Our target was FlgN, a flagellar protein from Desulfovibrionales, and the sequence used may be just one domain of it. The site lay on its helices, where hydrophobic side chains sit among charged and polar ones. Everything you will hear about structures and binding was computed, and none of it was measured in an assay.

Here is the target: MQQSIFDALHRQAQGTELLCMLLQEEYALLRAGRPDHVAGLEMSIQELIRQLVRERECMRRLLNGWGYAGLNDFVGRVDGPSADNFLLWRRKLADWEQDCARQATMNADLAMAMWKQSGQLLSHFQNQVAPRERNTYTAKGSWHNRPSTAALVRGRL

And here is the starting design, a 67-residue minibinder: DEAVAALARELEALAESSDEDSPPSDDEVSELKKKFVKALRENPGPESNVELLKAFLRVVFGPSARD

Modelled complex:
Amino acid sequence: MQQSIFDALHRQAQGTELLCMLLQEEYALLRAGRPDHVAGLEMSIQELIRQLVRERECMRRLLNGWGYAGLNDFVGRVDGPSADNFLLWRRKLADWEQDCARQATMNADLAMAMWKQSGQLLSHFQNQVAPRERNTYTAKGSWHNRPSTAALVRGRL
Amino acid sequence: DEAVAALARELEALAESSDEDSPPSDDEVSELKKKFVKALRENPGPESNVELLKAFLRVVFGPSARD
């Protein structure tokens, strides 16, 4: 039965490595200026993230079913010859999660820089045209002039 | 394109021929990941790429990949 927990950890690690590989490819495609390839890759990234979230919940339920509070609790109590293999794959997962987070930040920064370049030209044209009626075509029918969204949300204004 | 369709057929054949008793090795999974990334790099079709990912997950994760 410890095998089912290891199998879940192993699947999570394998999927997380793939996510890191896809994020690295996204960065390369952003640099190469291939937005059509980036859009296709991003859909696969989002689907993989959804699957990884589901697998993490599955692992949590398995651990709780065995009476463990979480993965750290399980690893601290596992003993015998399989403990080294659990620790190996837990380390791989942790390293790949860190790599994914780092790569995702790099990708977001690059995409933001590319948007600013494109948006600077669009904003220039919008500033030269008479003010648009933003409420006319809003699907939700709202336009808000708020001084600080974060302050309003936090204060429950 | 034809590379994505070929990989999809390979993955479906592997999913049908493999069972819980014969999962792919870590080396085989690594090679499949490389093929998958290469196929996505060469093909911008977003819907076929998601279906290819789902096929890959069925091979690697088995029946637990229920999406």
């Amino acid at each position: 039965m410890q095998q089912s927990i290891f199998d879940a950890l192993h699947r999570q690690a394998q999927g997380t490595e793939l996510l890191c590989m896809l994020l690295q490819e996204e960065y390369a495609l952003l640099r190469a200026g291939r937005p059509d390839h980036v859009a296709g890759l991003e859909m696969s990234i989002q689907e993989l993230i959804r699957q990884l979230v589901r697998e993490r919940e599955c692992m949590r339920r398995l651990l709780n079913g065995w009476g463990y509070a979480g993965l750290n609790d399980f690893v601290g109590r596992v003993d015998g010859p399989s403990a080294d293999n659990f620790l190996l794959w837990r380390r791989k997962l942790a390293d790949w999660e860190q790599d994914c987070a780092r790569q995702a930040t790099m990708n977001a920064d690059l995409a933001m820089a590319m948007w600013k370049q494109s948006g600077q030209l669009l904003s220039h044209f919008q500033n030269q045209v008479a003010p648009r009626e933003r409420n006319t075509y809003t699907a939700k029918g709202s336009w808000h002039n708020r001084p600080s969204t974060a302050a309003l949300v936090r204060g429950r204004l | 394109d034809e590379a994505v369709a070929a990989l999809a057929r390979e993955l479906e054949a592997l999913a049908e021929s493999s069972d819980e008793d014969s999962p792919p090795s870590d080396d085989e999974v690594s090679e499949l990941k490389k093929k998958f990334v290469k196929a996505l790099r060469e093909n911008p079709g977003p819907e076929s790429n998601v279906e290819l990912l789902k096929a890959f997950l069925r091979v690697v994760f088995g029946p637990s990949a229920r999406d």

The binder faced the target mainly with its second and third helices. A script chose the swaps, and each variant was built from, and compared with, the best design up to that point, which I'll call the working design.

## Variant 1: K33L and F36S

We began in helix 2 with K33L and F36S, and the predicted call was far worse. The binder's Lys33 had formed a salt bridge with the target's Glu17, hydrogen-bonded to Gln14, and lain against Leu18 and Met21. Its Phe36 had covered the target's Leu18 and Leu22. With both the charge and the ring gone, the binder had no reliable placement, and either loss could have been responsible.

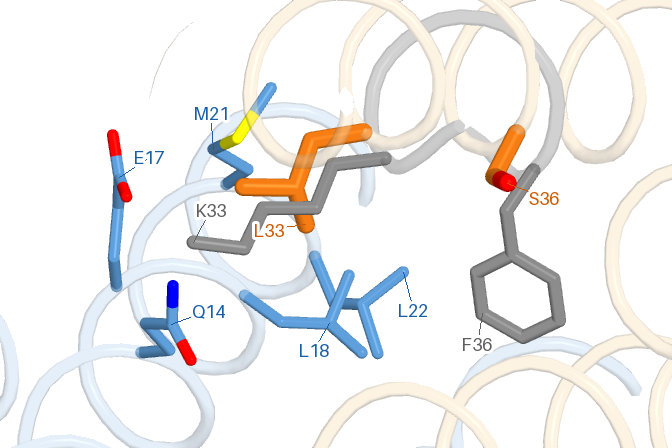
K33L and F36S near the target's Gln14, Glu17, Leu18, Met21 and Leu22, with old side chains gray, new ones orange and target residues blue. Dashes in these pictures mark polar contacts in a single prediction; a bond that most other predictions lack is treated as absent in the text.

## Variant 2: L40M

With L40M, affinity for the target was expected to increase. Both leucine and methionine packed against the target's Leu41, so the contacts don't explain the gain, though a flexible, unbranched chain may have fitted more comfortably. Met40 joined the working design.

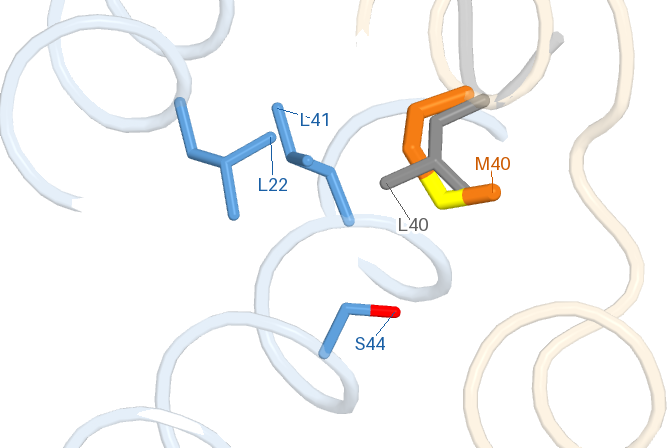
L40M beside the target's Leu22, Leu41 and Ser44.

## Variant 3: N49D and F56Y

After N49D and F56Y, predicted affinity stood far below that of the working design. The backbone of the binder's Asn49 had hydrogen-bonded to the target's Ser44, which aspartate only grazed. Tyr56 still met the target's Leu18, as phenylalanine had. A new charge or a hydroxyl may have been costly to bury, despite some added contacts elsewhere.

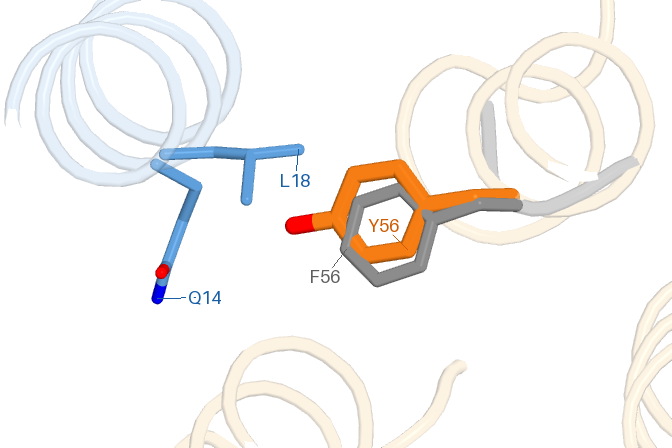
F56Y with the target's Gln14 and Leu18.

## Variant 4: V37N and R41T

For V37N and R41T, the computed verdict was much worse. Asn37 kept valine's contacts with the target's Met21 and Glu25, but put a polar amide against the greasy methionine. Thr41 hydrogen-bonded to Glu25, where arginine had made a salt bridge. The same partners were still in reach, then, but the chemistry probably suited them less well.

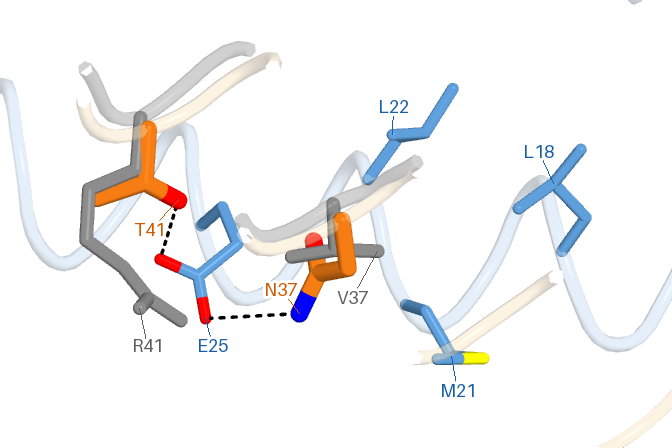
V37N and R41T facing the target's Leu18, Met21, Leu22 and Glu25.

## Variant 5: N49Y and L53H

Given N49Y and L53H, affinity was predicted to drop sharply. Tyr49 leaned on the target's Gly40 and Leu41 but lost the backbone hydrogen bond to Ser44. His53 made its own bond to Ser44 and retained leucine's packing on Ser44, Glu47 and Leu48. Perhaps two rings crowded this stretch, or histidine was too polar a partner for Leu48.

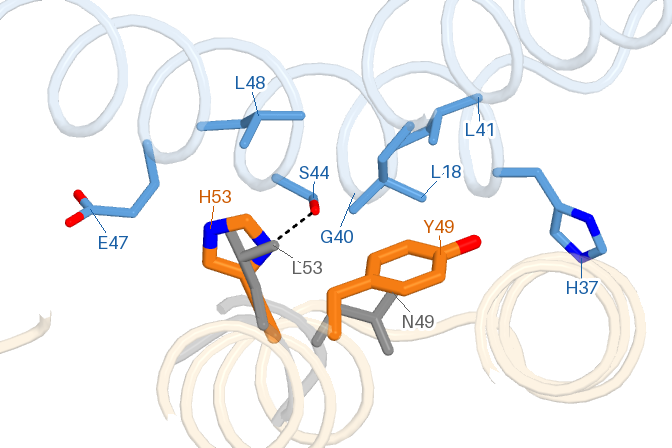
N49Y and L53H near the target's Gly40, Leu41, Ser44, Glu47 and Leu48.

## Variant 6: V50I and F56S

V50I with F56S left modelled affinity below the working design's. Ile50 held on to the target's Met43 but lost valine's contact with Glu47. Ser56 had no lasting contact, where phenylalanine had covered the target's Leu18, and the binder's Leu53 came away from Leu48. Lost hydrophobic packing was a plausible cause, though I can't divide it between the swaps.

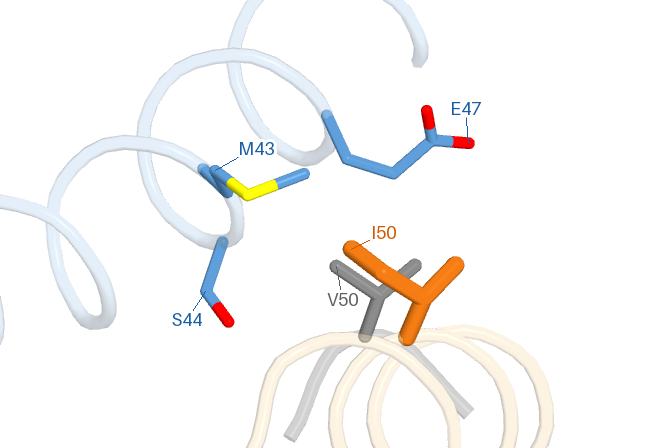
V50I alongside the target's Met43, Ser44 and Glu47.

## Variant 7: M40L and F56G

On M40L and F56G, the prediction came back worse. Leu40 touched the target's Leu41 and Ser44, but it reversed a swap that had helped. Gly56 had no side chain to offer the target's Leu18, and glycine also tends to loosen a helix. Both may have contributed.

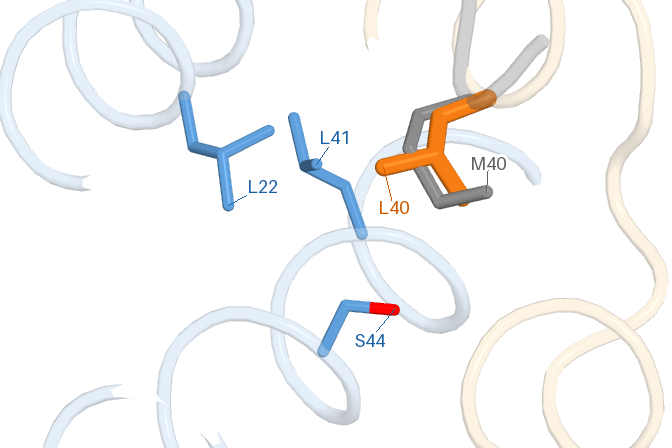
M40L next to the target's Leu22, Leu41 and Ser44.

## Variant 8: K33E and R41Y

Under K33E and R41Y, affinity was expected to fall steeply. The binder's Lys33 and Arg41 had paired with the target's Glu17 and Glu25, respectively. Both positive charges were now gone, and a negative one took lysine's place. No trustworthy binding arrangement emerged, which would fit the loss of those salt bridges.

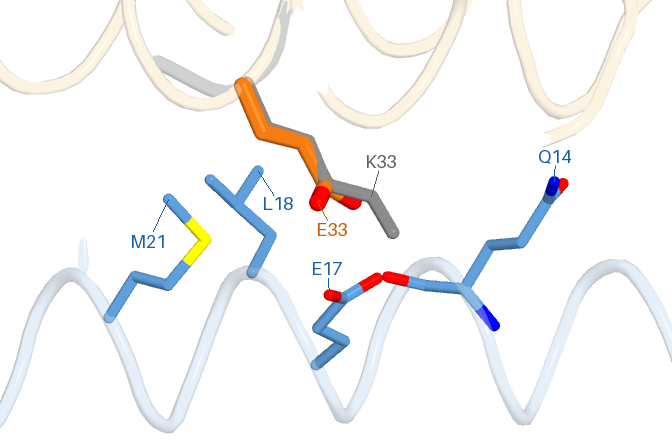
K33E with the target's Gln14, Glu17, Leu18 and Met21.

## Variant 9: N43D and L57N

N43D and L57N put predicted affinity far above that of the working design. In the loop between the binder's helices, Asn43 had only brushed the target's His37, and aspartate settled against it. Asn57 packed on the target's Gln51 as leucine had, perhaps a more natural pairing of two amides.

Nearby, the backbone of the binder's Met40 gained a hydrogen bond to His37, Asn49 gained one to the backbone of Gly40, and Phe36 reached Ser44. The binder's Pro44 left the target, and Val37 let go of Glu25. The loop seemed to have reseated, and both swaps were carried forward.

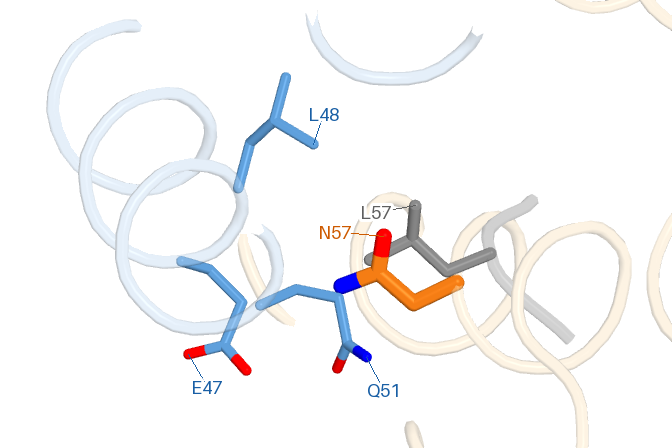
L57N by the target's Glu47, Leu48 and Gln51.

## Variant 10: K54H and V60I

Next came K54H and V60I, and the computed call was worse. His54 kept lysine's packing on the target's Glu47 and added a hydrogen bond. Ile60, like valine, scarcely reached the target's Arg11 and Gln14. Meanwhile, the binder's Phe36 lost Leu18 and Ser44, which may have outweighed the new bond.

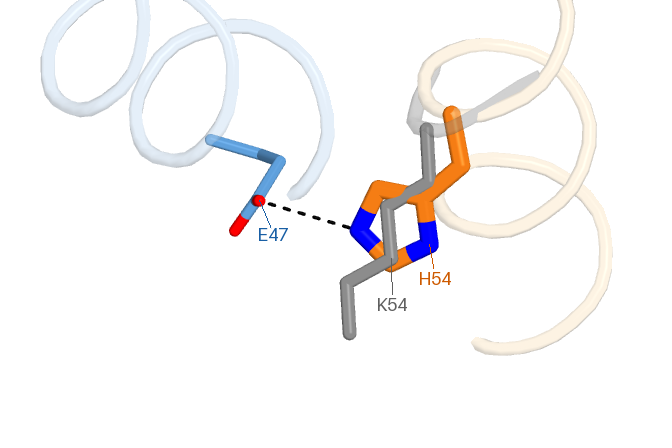
K54H and the target's Glu47.

## Variant 11: K33I and F56G

With K33I and F56G, affinity was predicted to decrease greatly. The binder could no longer be placed with confidence. Isoleucine could not supply lysine's bonds to the target's Gln14 and Glu17, and glycine could not cover Leu18. An earlier variant had stayed in place with F56G, which cast suspicion on position 33, although the rest of the sequence differed too.

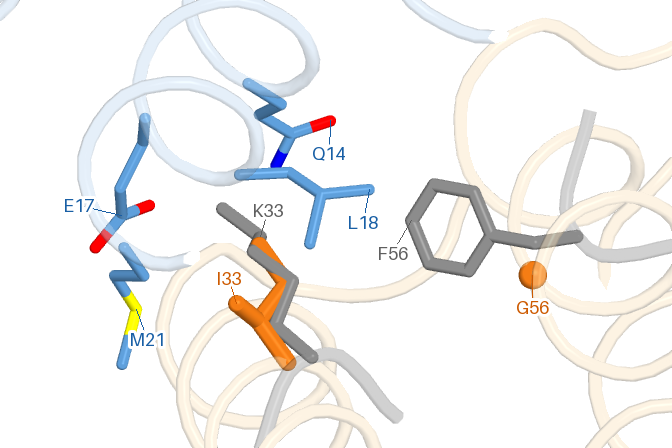
K33I and F56G near the target's Gln14, Glu17, Leu18 and Met21.

## Variant 12: V60D

After V60D alone, modelled affinity lay far below the working design's. Valine had hardly touched the target's Arg11 and Gln14, yet aspartate left no dependable bound arrangement. The contacts don't account for that. Possibly the charge was partly buried, or it disturbed the binder's own fold.

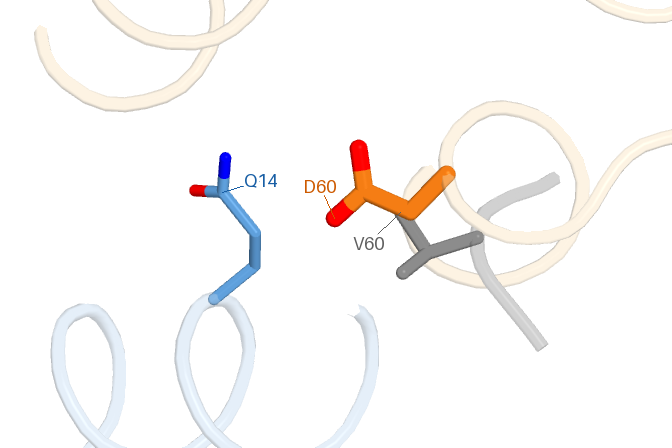
V60D beside the target's Gln14.

## Variant 13: D26Y and F61K

For D26Y and F61K, the predicted verdict was far worse. The binder's Asp26 had hydrogen-bonded to the target's His10 and Gln14 and rested on Trp89, while Phe61 had lain across Arg11, Gln51 and Glu55. Tyrosine may have been too bulky for those bonds, and lysine offered a positive charge near Arg11 in place of a broad ring. Where this variant would sit was uncertain.

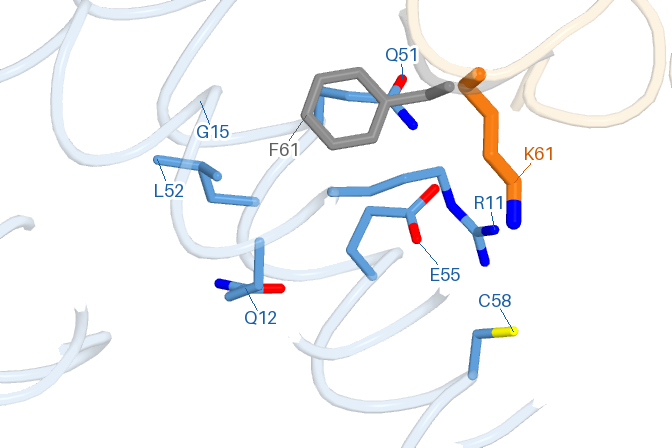
F61K, with the variant laid onto the earlier design's pose, near the target's Arg11, Gln51, Leu52 and Glu55.

## Variant 14: K33R and D67Q

Given K33R and D67Q, affinity was expected to rise. Arg33 preserved the salt bridge to the target's Glu17, the hydrogen bond to the backbone of Gln14, and the packing on Leu18 and Met21. It gave up lysine's contacts with the Gln14 side chain and packed on Glu17 instead.

The binder's last residue had no stable contact as either aspartate or glutamine. Arginine was the more obvious explanation, but shedding a negative charge could also have helped against a glutamate-rich site. Both swaps entered the working design.

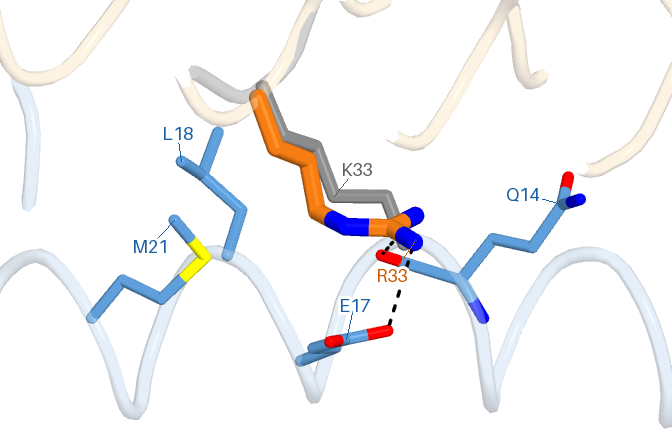
K33R among the target's Gln14, Glu17, Leu18 and Met21.

## Variant 15: R41E and D43R

R41E and D43R brought predicted affinity far beneath the working design's. Glu41 replaced a salt bridge with a like charge close to the target's Glu25, while Arg43 still packed on His37. The binder shifted, with its Arg33 losing the bond to Gln14 and its Phe36 losing Leu18 and Ser44. Repulsion was a likely contributor, though both charges had flipped together.

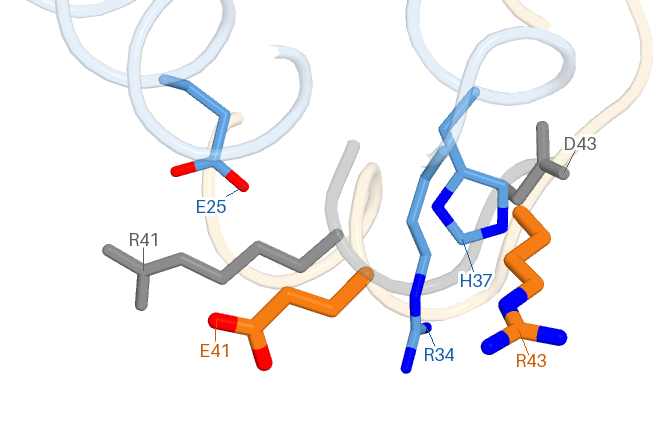
R41E and D43R with the target's Glu25, Arg34 and His37.

## Variant 16: D43N

On D43N by itself, the computed call was worse. Asparagine again only skimmed the target's His37, and the backbone of the binder's Met40 lost its hydrogen bond there, although Pro44 and Val37 regained their old contacts. This reversal showed that Asp43 contributed in its own right, perhaps because a carboxylate suits a histidine neighbor. What Asn57 added remained open.

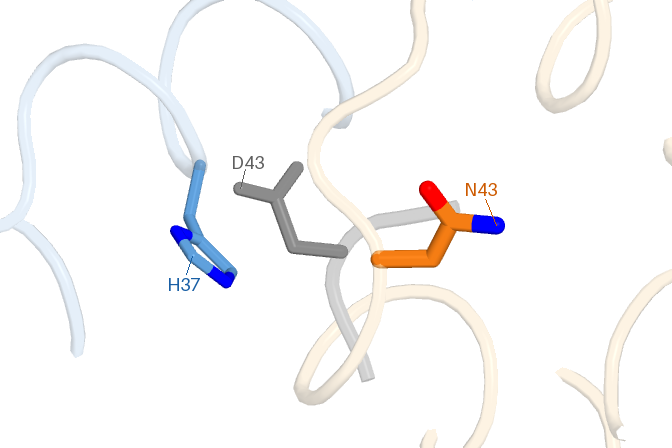
D43N next to the target's His37.

## Variant 17: S30D and P44K

With S30D and P44K, affinity was predicted to fall a long way. Neither original residue had a persistent target contact. Asp30 brought a negative charge close to the target's Glu17, Lys44 barely reached His37 and Gly40, and the binder's Met40 lost its backbone bond to His37. Repulsion, a loop made floppier without proline, or both could explain it.

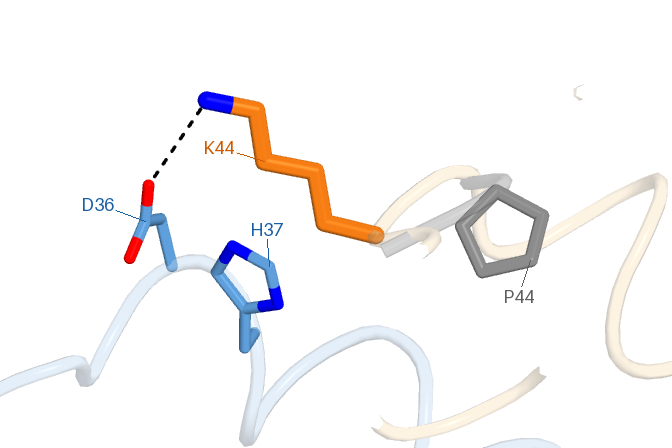
P44K, with the old binder laid onto the new pose, near the target's Asp36 and His37.

## What the target wanted

The best design overall was variant 14, carrying K33R, L40M, N43D, L57N and D67Q. Its predicted binding was far better than the starting design's, and its interface was modelled with confidence.

Here is its sequence: DEAVAALARELEALAESSDEDSPPSDDEVSELRKKFVKAMREDPGPESNVELLKAFNRVVFGPSARQ

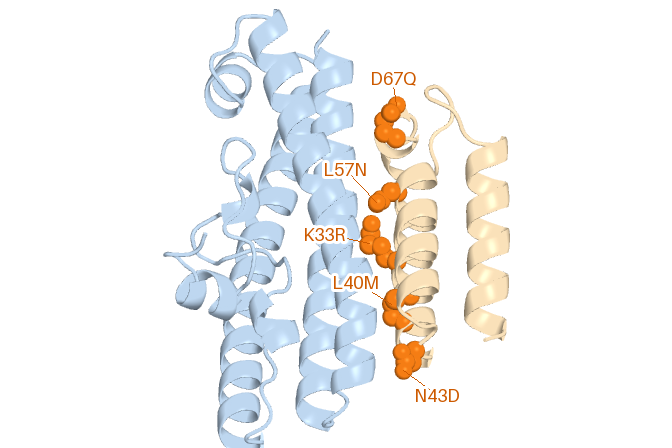
The whole final complex, with the target pale blue, the binder pale orange and the side chains that differ from the start as orange spheres.

So what did the predictions favor? In helix 2, they favored long, positive side chains at binder positions 33 and 41, facing the target's Glu17 and Glu25. They favored hydrophobic cover as well: Phe36 and Phe56 on the target's Leu18, Val37 on Met21, Met40 on Leu41, and Leu53 on Leu48. In the loop, aspartate at 43 was preferred to asparagine against the target's His37.

Around these, the best design had Asp26 bonding to the target's His10 and Gln14, Asn49 bonding to Gly40 and Ser44, and Asn57 and Phe61 resting on Gln51. Most of these positions were only changed in pairs, so their individual importance is less certain.

The predictions argued against acidic residues near the target's Glu17 or Glu25, against shrinking the phenylalanines, and against aspartate at binder position 60. And remember that a new hydrogen bond was no guarantee of a better prediction, while a residue that hardly touched the target could still matter a great deal.